# Substitutions in a nanobody against a clostridial XRE family regulator

The target is an XRE family transcriptional regulator from Clostridia, possibly just one domain of the protein.

Target sequence: MKREKLITLRKKSNLTQVQVADMVAINRSHYGFIENGERNPSFEVAHKISDAFGVTIEEAFPEEIFFGNRCYIKKQESA

Starting nanobody (VHH), 118 residues: QVQLVESGGGLVQAGGSLRLSCVVSGSIGSRVLMGWYRQAPGKQRELVAAINELGLTAYVDSVKGRFTISKDNAKKTVYLQMNSLKPEDTADYFCNLRNLGGLASEVWGQGTQVTVSS

This is the structural model for those sequences.
């Protein structure tokens, strides 16, 4: 499941996945895995990514809920 | 209404240093990414460095360890310290401001030329 909101935010910033990873001081491939839906971020990492884009964690990760460092996918809101 | 004015470019020998300044006039806003881009003749404009409102930075790999982007919020100024300059760094350098909140918007400066001679 690709994280489309992260893709939108990154393109607004005109940054590559590698540049975002460097900006938040995580492994260069790690951000890409998170954006592509191949890996869920810890709370700490999600917060750093949100800071890099200048948005809240809820805006950057709208489908996720965090307890401690664990990420859970919220059920699709029935609108 | 927001304008960006670059300064600090010039001619320098390889191995030398320059500091570029970009002064912002008008209101900056709270969710912005500022940066420096460069364009050599016949090439595409490329990002060199960026800094957000929290001070987080990103760089193109070719300048890491040599260039440092920084800001002074009181002076509404963004700097690019360029050390260990190489002839390959020769380009027109442009300051850029991107609004990341709400509707996307972007402002460019007019540029300042950096020429690095051997």

The site was mostly helical, taking in target K12 to L15, Q19 to R28, and D51 to E59. Numbering is sequential along each chain, with no antibody scheme applied. All structures and outcomes here came from computational prediction, and none was measured.

Each design was built on the best one so far, called the baseline. Substituted positions always belong to the nanobody.

## Y59K

Y59K sharply impaired predicted binding. The CDR2 tyrosine had only grazed target Q19, yet the lysine variant could not be placed reliably on the target. So small a contact did not explain the loss.

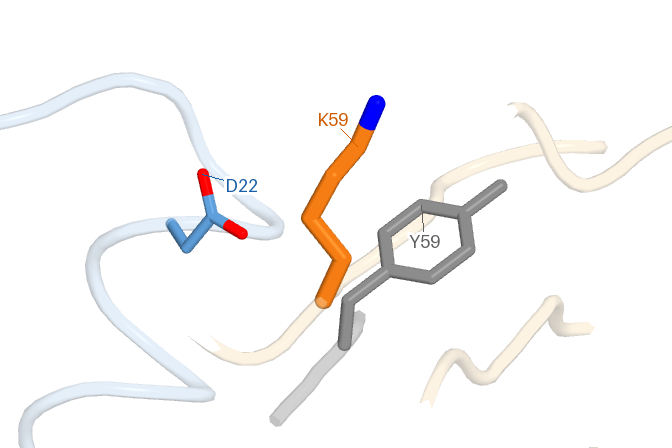
Y59K near target D22, with the old side chain in gray, the new one in orange and target residues in blue. The close-ups each come from a single predicted structure, whose polar contacts are dashed; the text goes by what most predictions agree on, which may be fewer bonds.

## E53S + L56D + R98N

With E53S + L56D + R98N, the nanobody ranked far below the baseline, with no dependable modelled complex. In CDR2, E53 had brushed target G54, and L56 had rested on target M23, D51 and A52. R98 in CDR3 had lain against target S13 and N14. Aspartate beside target D51 was a plausible problem, but the three effects could not be separated.

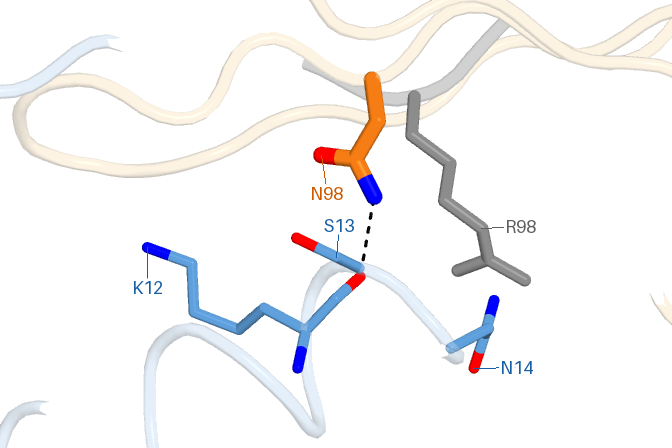
R98N with target K12, S13 and N14.

## N52H

After N52H, predicted affinity was much lower. The CDR2 asparagine had touched target M23 and hydrogen-bonded to the backbone of target D51 and A52. Histidine left the binding mode uncertain, perhaps because its ring could not reproduce the small amide's geometry.

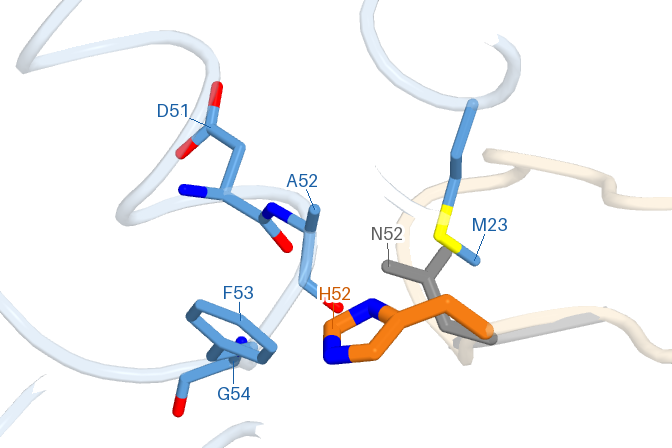
N52H laid onto the earlier design's pose, with target M23, D51 and A52.

## L56R

For the L56R variant, computed binding strength shrank greatly, and no convincing complex emerged. Leucine had covered target M23, D51 and A52. Arginine might have paired with D51, but the result suggested that this partly hydrophobic patch preferred an uncharged side chain.

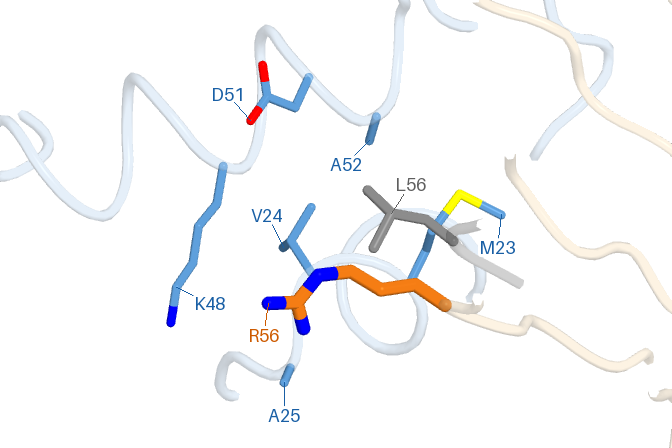
L56R with target M23, V24, D51 and A52.

## R31A

R31A improved predicted binding and became the baseline. The CDR1 arginine had formed a salt bridge with target E59 and a hydrogen bond to the backbone of target G54, whereas alanine only skimmed G54. Those bonds may not have repaid the cost of confining and desolvating a long, charged side chain.

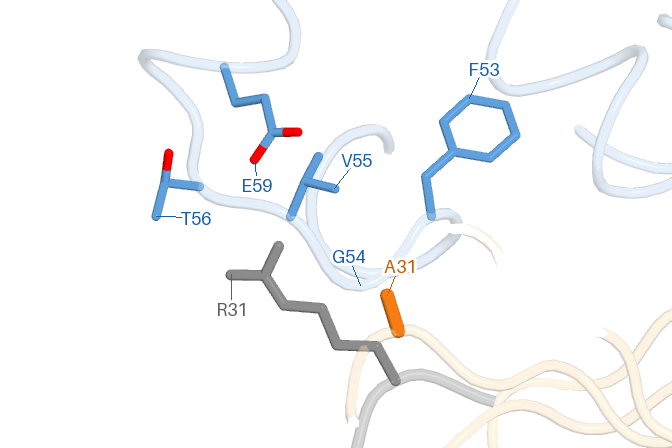
R31A with target G54 and E59.

## L33E

With L33E, the nanobody fell far below the baseline and lacked a trustworthy predicted pose. This CDR1 leucine had packed against target S13 and L15. Glutamate probably sacrificed that hydrophobic fit while bringing in an unpaired charge.

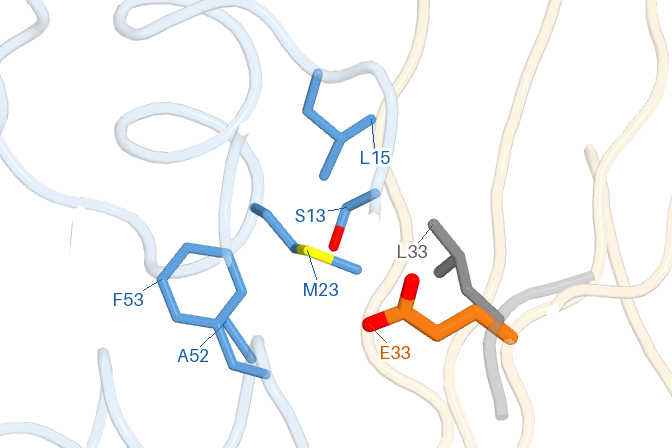
L33E laid onto the earlier design's pose, with target S13 and L15.

## L33Q + N52I + L100D

After L33Q + N52I + L100D, expected affinity dropped steeply and the docking became unreliable. L33 had contacted target S13 and L15, and N52 had bonded to the target backbone. L100 in CDR3 had lain on target K12 and S13, with a backbone hydrogen bond to K12. Two leucines turned polar and an amide turned hydrophobic, so any of the three could have been responsible.

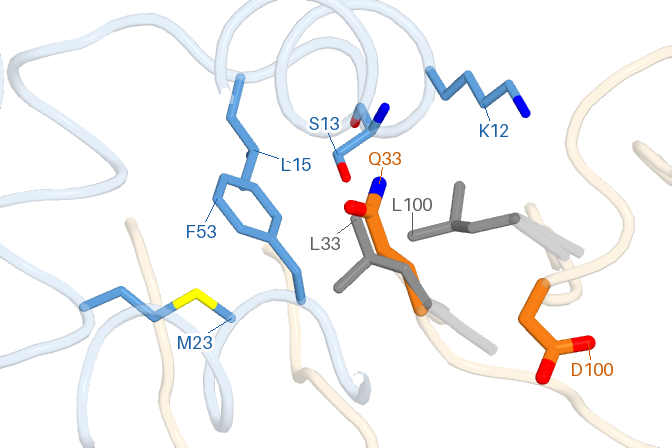
L100D and L33Q laid onto the earlier design's pose, with target K12, S13, L15 and F53.

## L56M

For the L56M variant, modelled binding grew stronger, and it joined R31A in the baseline. Methionine kept leucine's contacts with target M23, D51 and A52 and added V24. Its flexible chain apparently reached farther across the patch without the charge that arginine had brought.

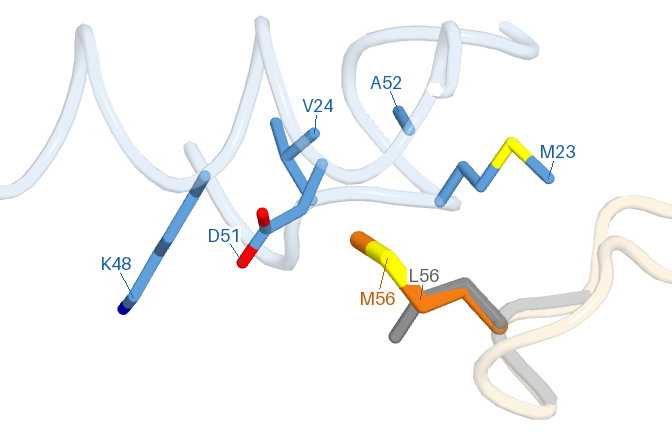
L56M with target M23, V24, D51 and A52.

## Y59L + G102Q + A104L

Y59L + G102Q + A104L left predicted binding about where it was and was not kept. Position 59 traded a faint contact with target Q19 for one with D22. In CDR3, G102 lost its backbone hydrogen bond to target K12 and A104 its packing there, with both replacements only grazing that lysine. Nanobody R98 gained a hydrogen bond to the K12 backbone, which may have compensated.

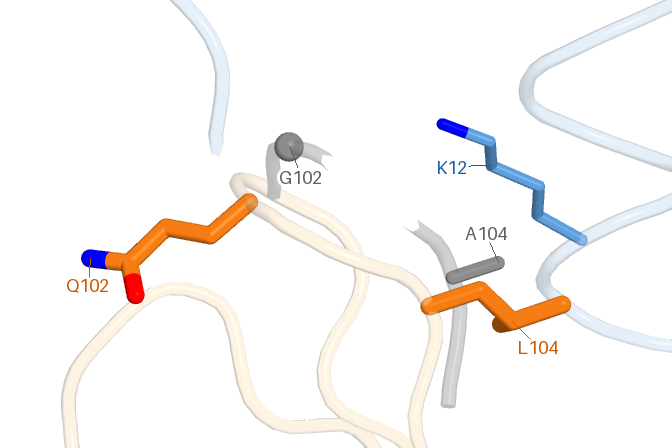
G102Q and A104L with target K12.

## I28T + G101L + A104P

With I28T + G101L + A104P, the nanobody ranked above the baseline in the predictions, and all three were carried forward. Position 28 in CDR1 had no lasting target contact before or after. In CDR3, L101 packed against target V55 and E59, where glycine had made no consistent contact, while P104 gave up alanine's contact with target K12. Nanobody R98 gained a hydrogen bond to the K12 backbone as G102 lost its own. The added packing was a plausible contributor, but no substitution was tested alone.

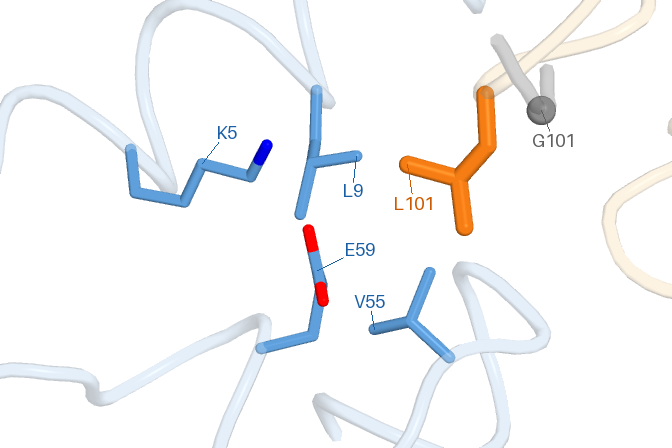
G101L with target K5, L9, V55 and E59.

## Y59Q

After Y59Q, predicted affinity was essentially the same, so the baseline kept tyrosine. Glutamine brushed target Q19 just as tyrosine had. The ring seemed dispensable, and the earlier trouble with lysine may have come from its charge.

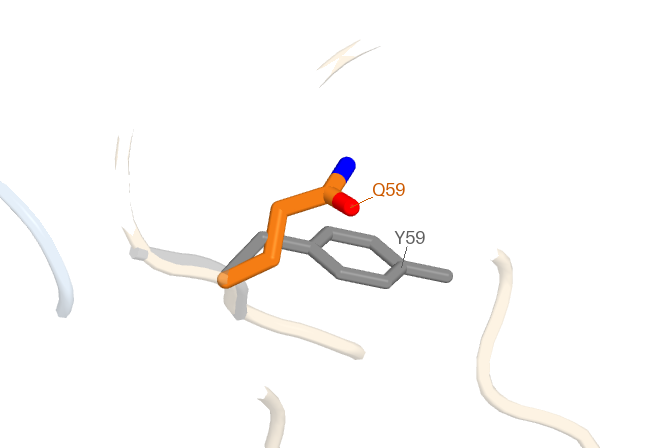
Y59Q, with no target residue close enough to be drawn.

## A31S + R98E + L100W

For the A31S + R98E + L100W variant, computed binding weakened drastically, leaving no credible pose. A31 had lightly touched target F53, G54 and V55. R98 had bonded to the target K12 backbone and lain along S13 and N14, while L100 had packed against target K12, S13 and F53. Charge reversal and added bulk were both suspects, though neither was isolated.

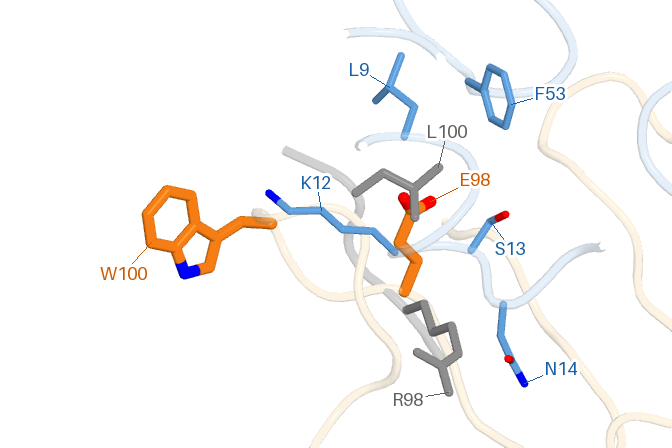
R98E and L100W laid onto the earlier design's pose, with target K12, S13, N14 and F53.

## L100F

L100F impaired predicted binding. Phenylalanine retained leucine's contacts with target K12, S13 and F53 and even made a backbone hydrogen bond to K12. The contacts did not account for the decline, although a rigid ring may have fitted less comfortably.

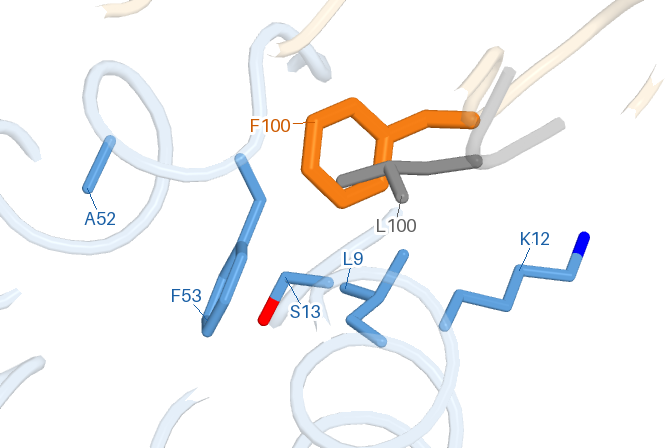
L100F with target K12, S13 and F53.

## S30D

With S30D, the nanobody ranked alongside the baseline in the model, and serine stayed. This CDR1 residue had just reached target G54, and aspartate made no persistent contact. The position probably lay too far out for the charge to matter.

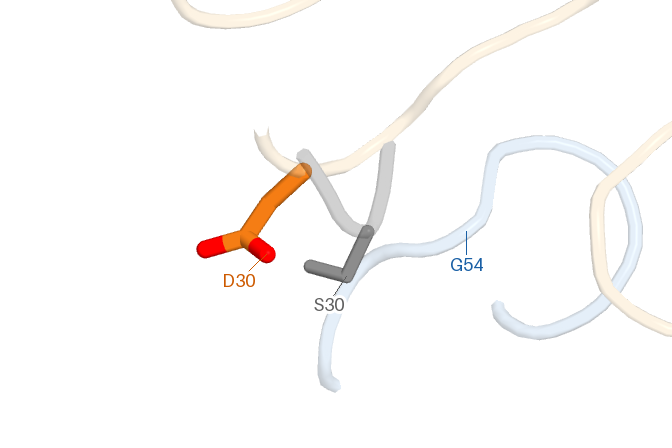
S30D with target G54.

## L33T

After L33T, predicted affinity was far lower, and the complex could not be modelled with confidence. Threonine is shorter and more polar than leucine and probably could not fill the space against target S13 and L15. Together with L33E, this suggested that the position needed hydrophobic bulk, and that merely avoiding charge was not enough.

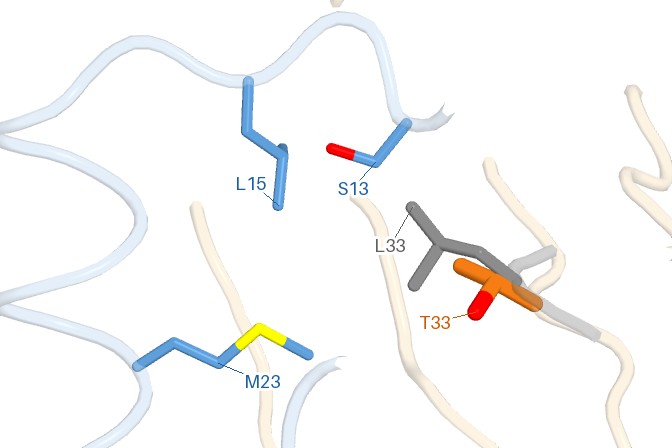
L33T laid onto the earlier design's pose, with target S13 and L15.

## L101W

For the L101W variant, expected binding strength declined. Tryptophan kept target V55, lost E59, reached L9 and hydrogen-bonded to the G54 backbone. Meanwhile, nanobody L33 lost its packing on target L15, and nanobody L100 its packing on target S13. The large ring seemed to gain local contacts by unseating other parts of the interface.

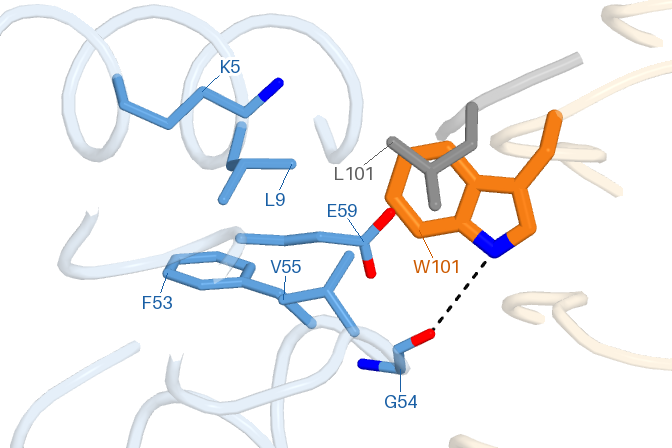
L101W with target L9, G54, V55 and E59.

## N52L

N52L greatly weakened predicted binding. Leucine touched target M23 and A52 but lacked asparagine's hydrogen bonds to the backbone of D51 and A52. Nanobody M56 also lost target V24, and framework D61 lost both its salt bridge with target R28 and its unfavorable closeness to D22. Since leucine is near asparagine in size, the amide's bonding was probably what held this region in place.

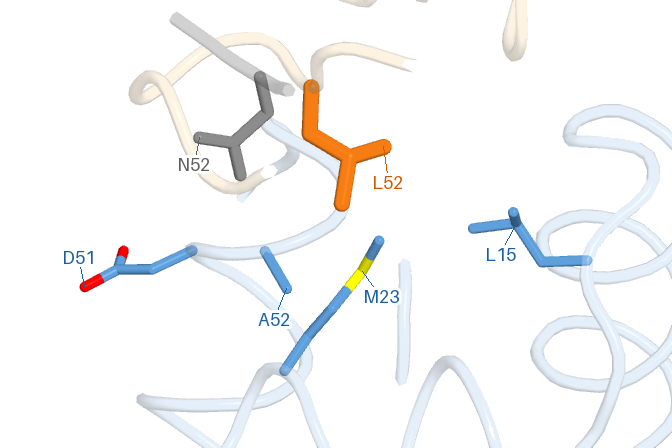
N52L with target M23, D51 and A52.

## A31L

With A31L, the nanobody ranked below the baseline as a predicted binder. Alanine had skimmed target F53, G54 and V55, whereas leucine pressed on G54 alone. Alanine had now outperformed both arginine and leucine, suggesting that there was little room beside this target loop.

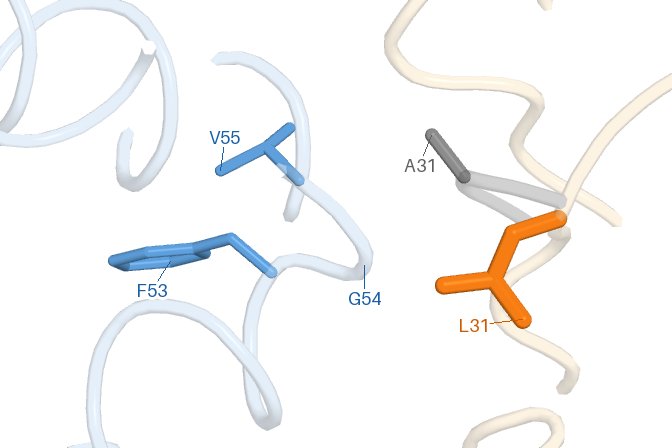
A31L with target F53, G54 and V55.

## The best design and what the predictions favored

The best design carried I28T + R31A + L56M + G101L + A104P. It ranked far above the start and had a confidently predicted interface.

Final sequence: QVQLVESGGGLVQAGGSLRLSCVVSGSTGSAVLMGWYRQAPGKQRELVAAINELGMTAYVDSVKGRFTISKDNAKKTVYLQMNSLKPEDTADYFCNLRNLLGLPSEVWGQGTQVTVSS

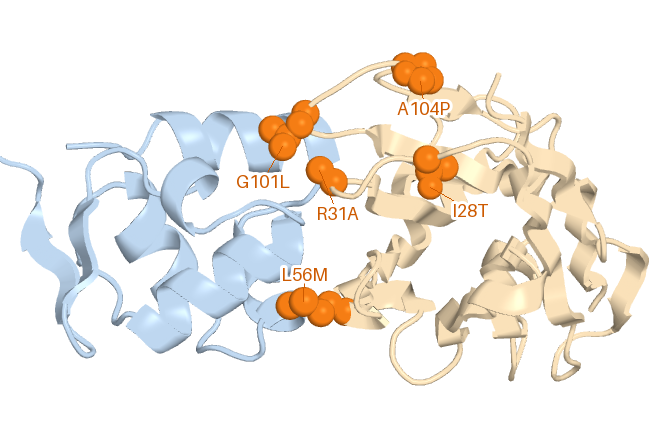
The whole final complex, with the target in pale blue, the nanobody in pale orange and the side chains that differ from the start as orange spheres.

The predictions favored medium-sized hydrophobic side chains at four nanobody positions: L33 against target S13 and L15, M56 across target M23, V24, D51 and A52, L100 against target K12, S13 and F53, and L101 against target V55 and E59. Leucine at 101 beat tryptophan, although its advantage over glycine was seen only in combination.

Among polar contacts, asparagine at 52, bonded to the target backbone at D51 and A52, had the clearest support. Nanobody R98 bonded to the target K12 backbone, but was only ever replaced alongside other residues. In the framework, Y37 hydrogen-bonded to target N14, while D61 and K64 formed salt bridges with target R28 and D22, respectively. None of those three was varied.

Position 31 did best with a small side chain, even at the price of a salt bridge, while 30 tolerated aspartate and 59 glutamine. The predictions argued against polar or charged residues at 33, arginine at 56, lysine at 59, losing the amide at 52, and aromatic bulk at 100 or 101.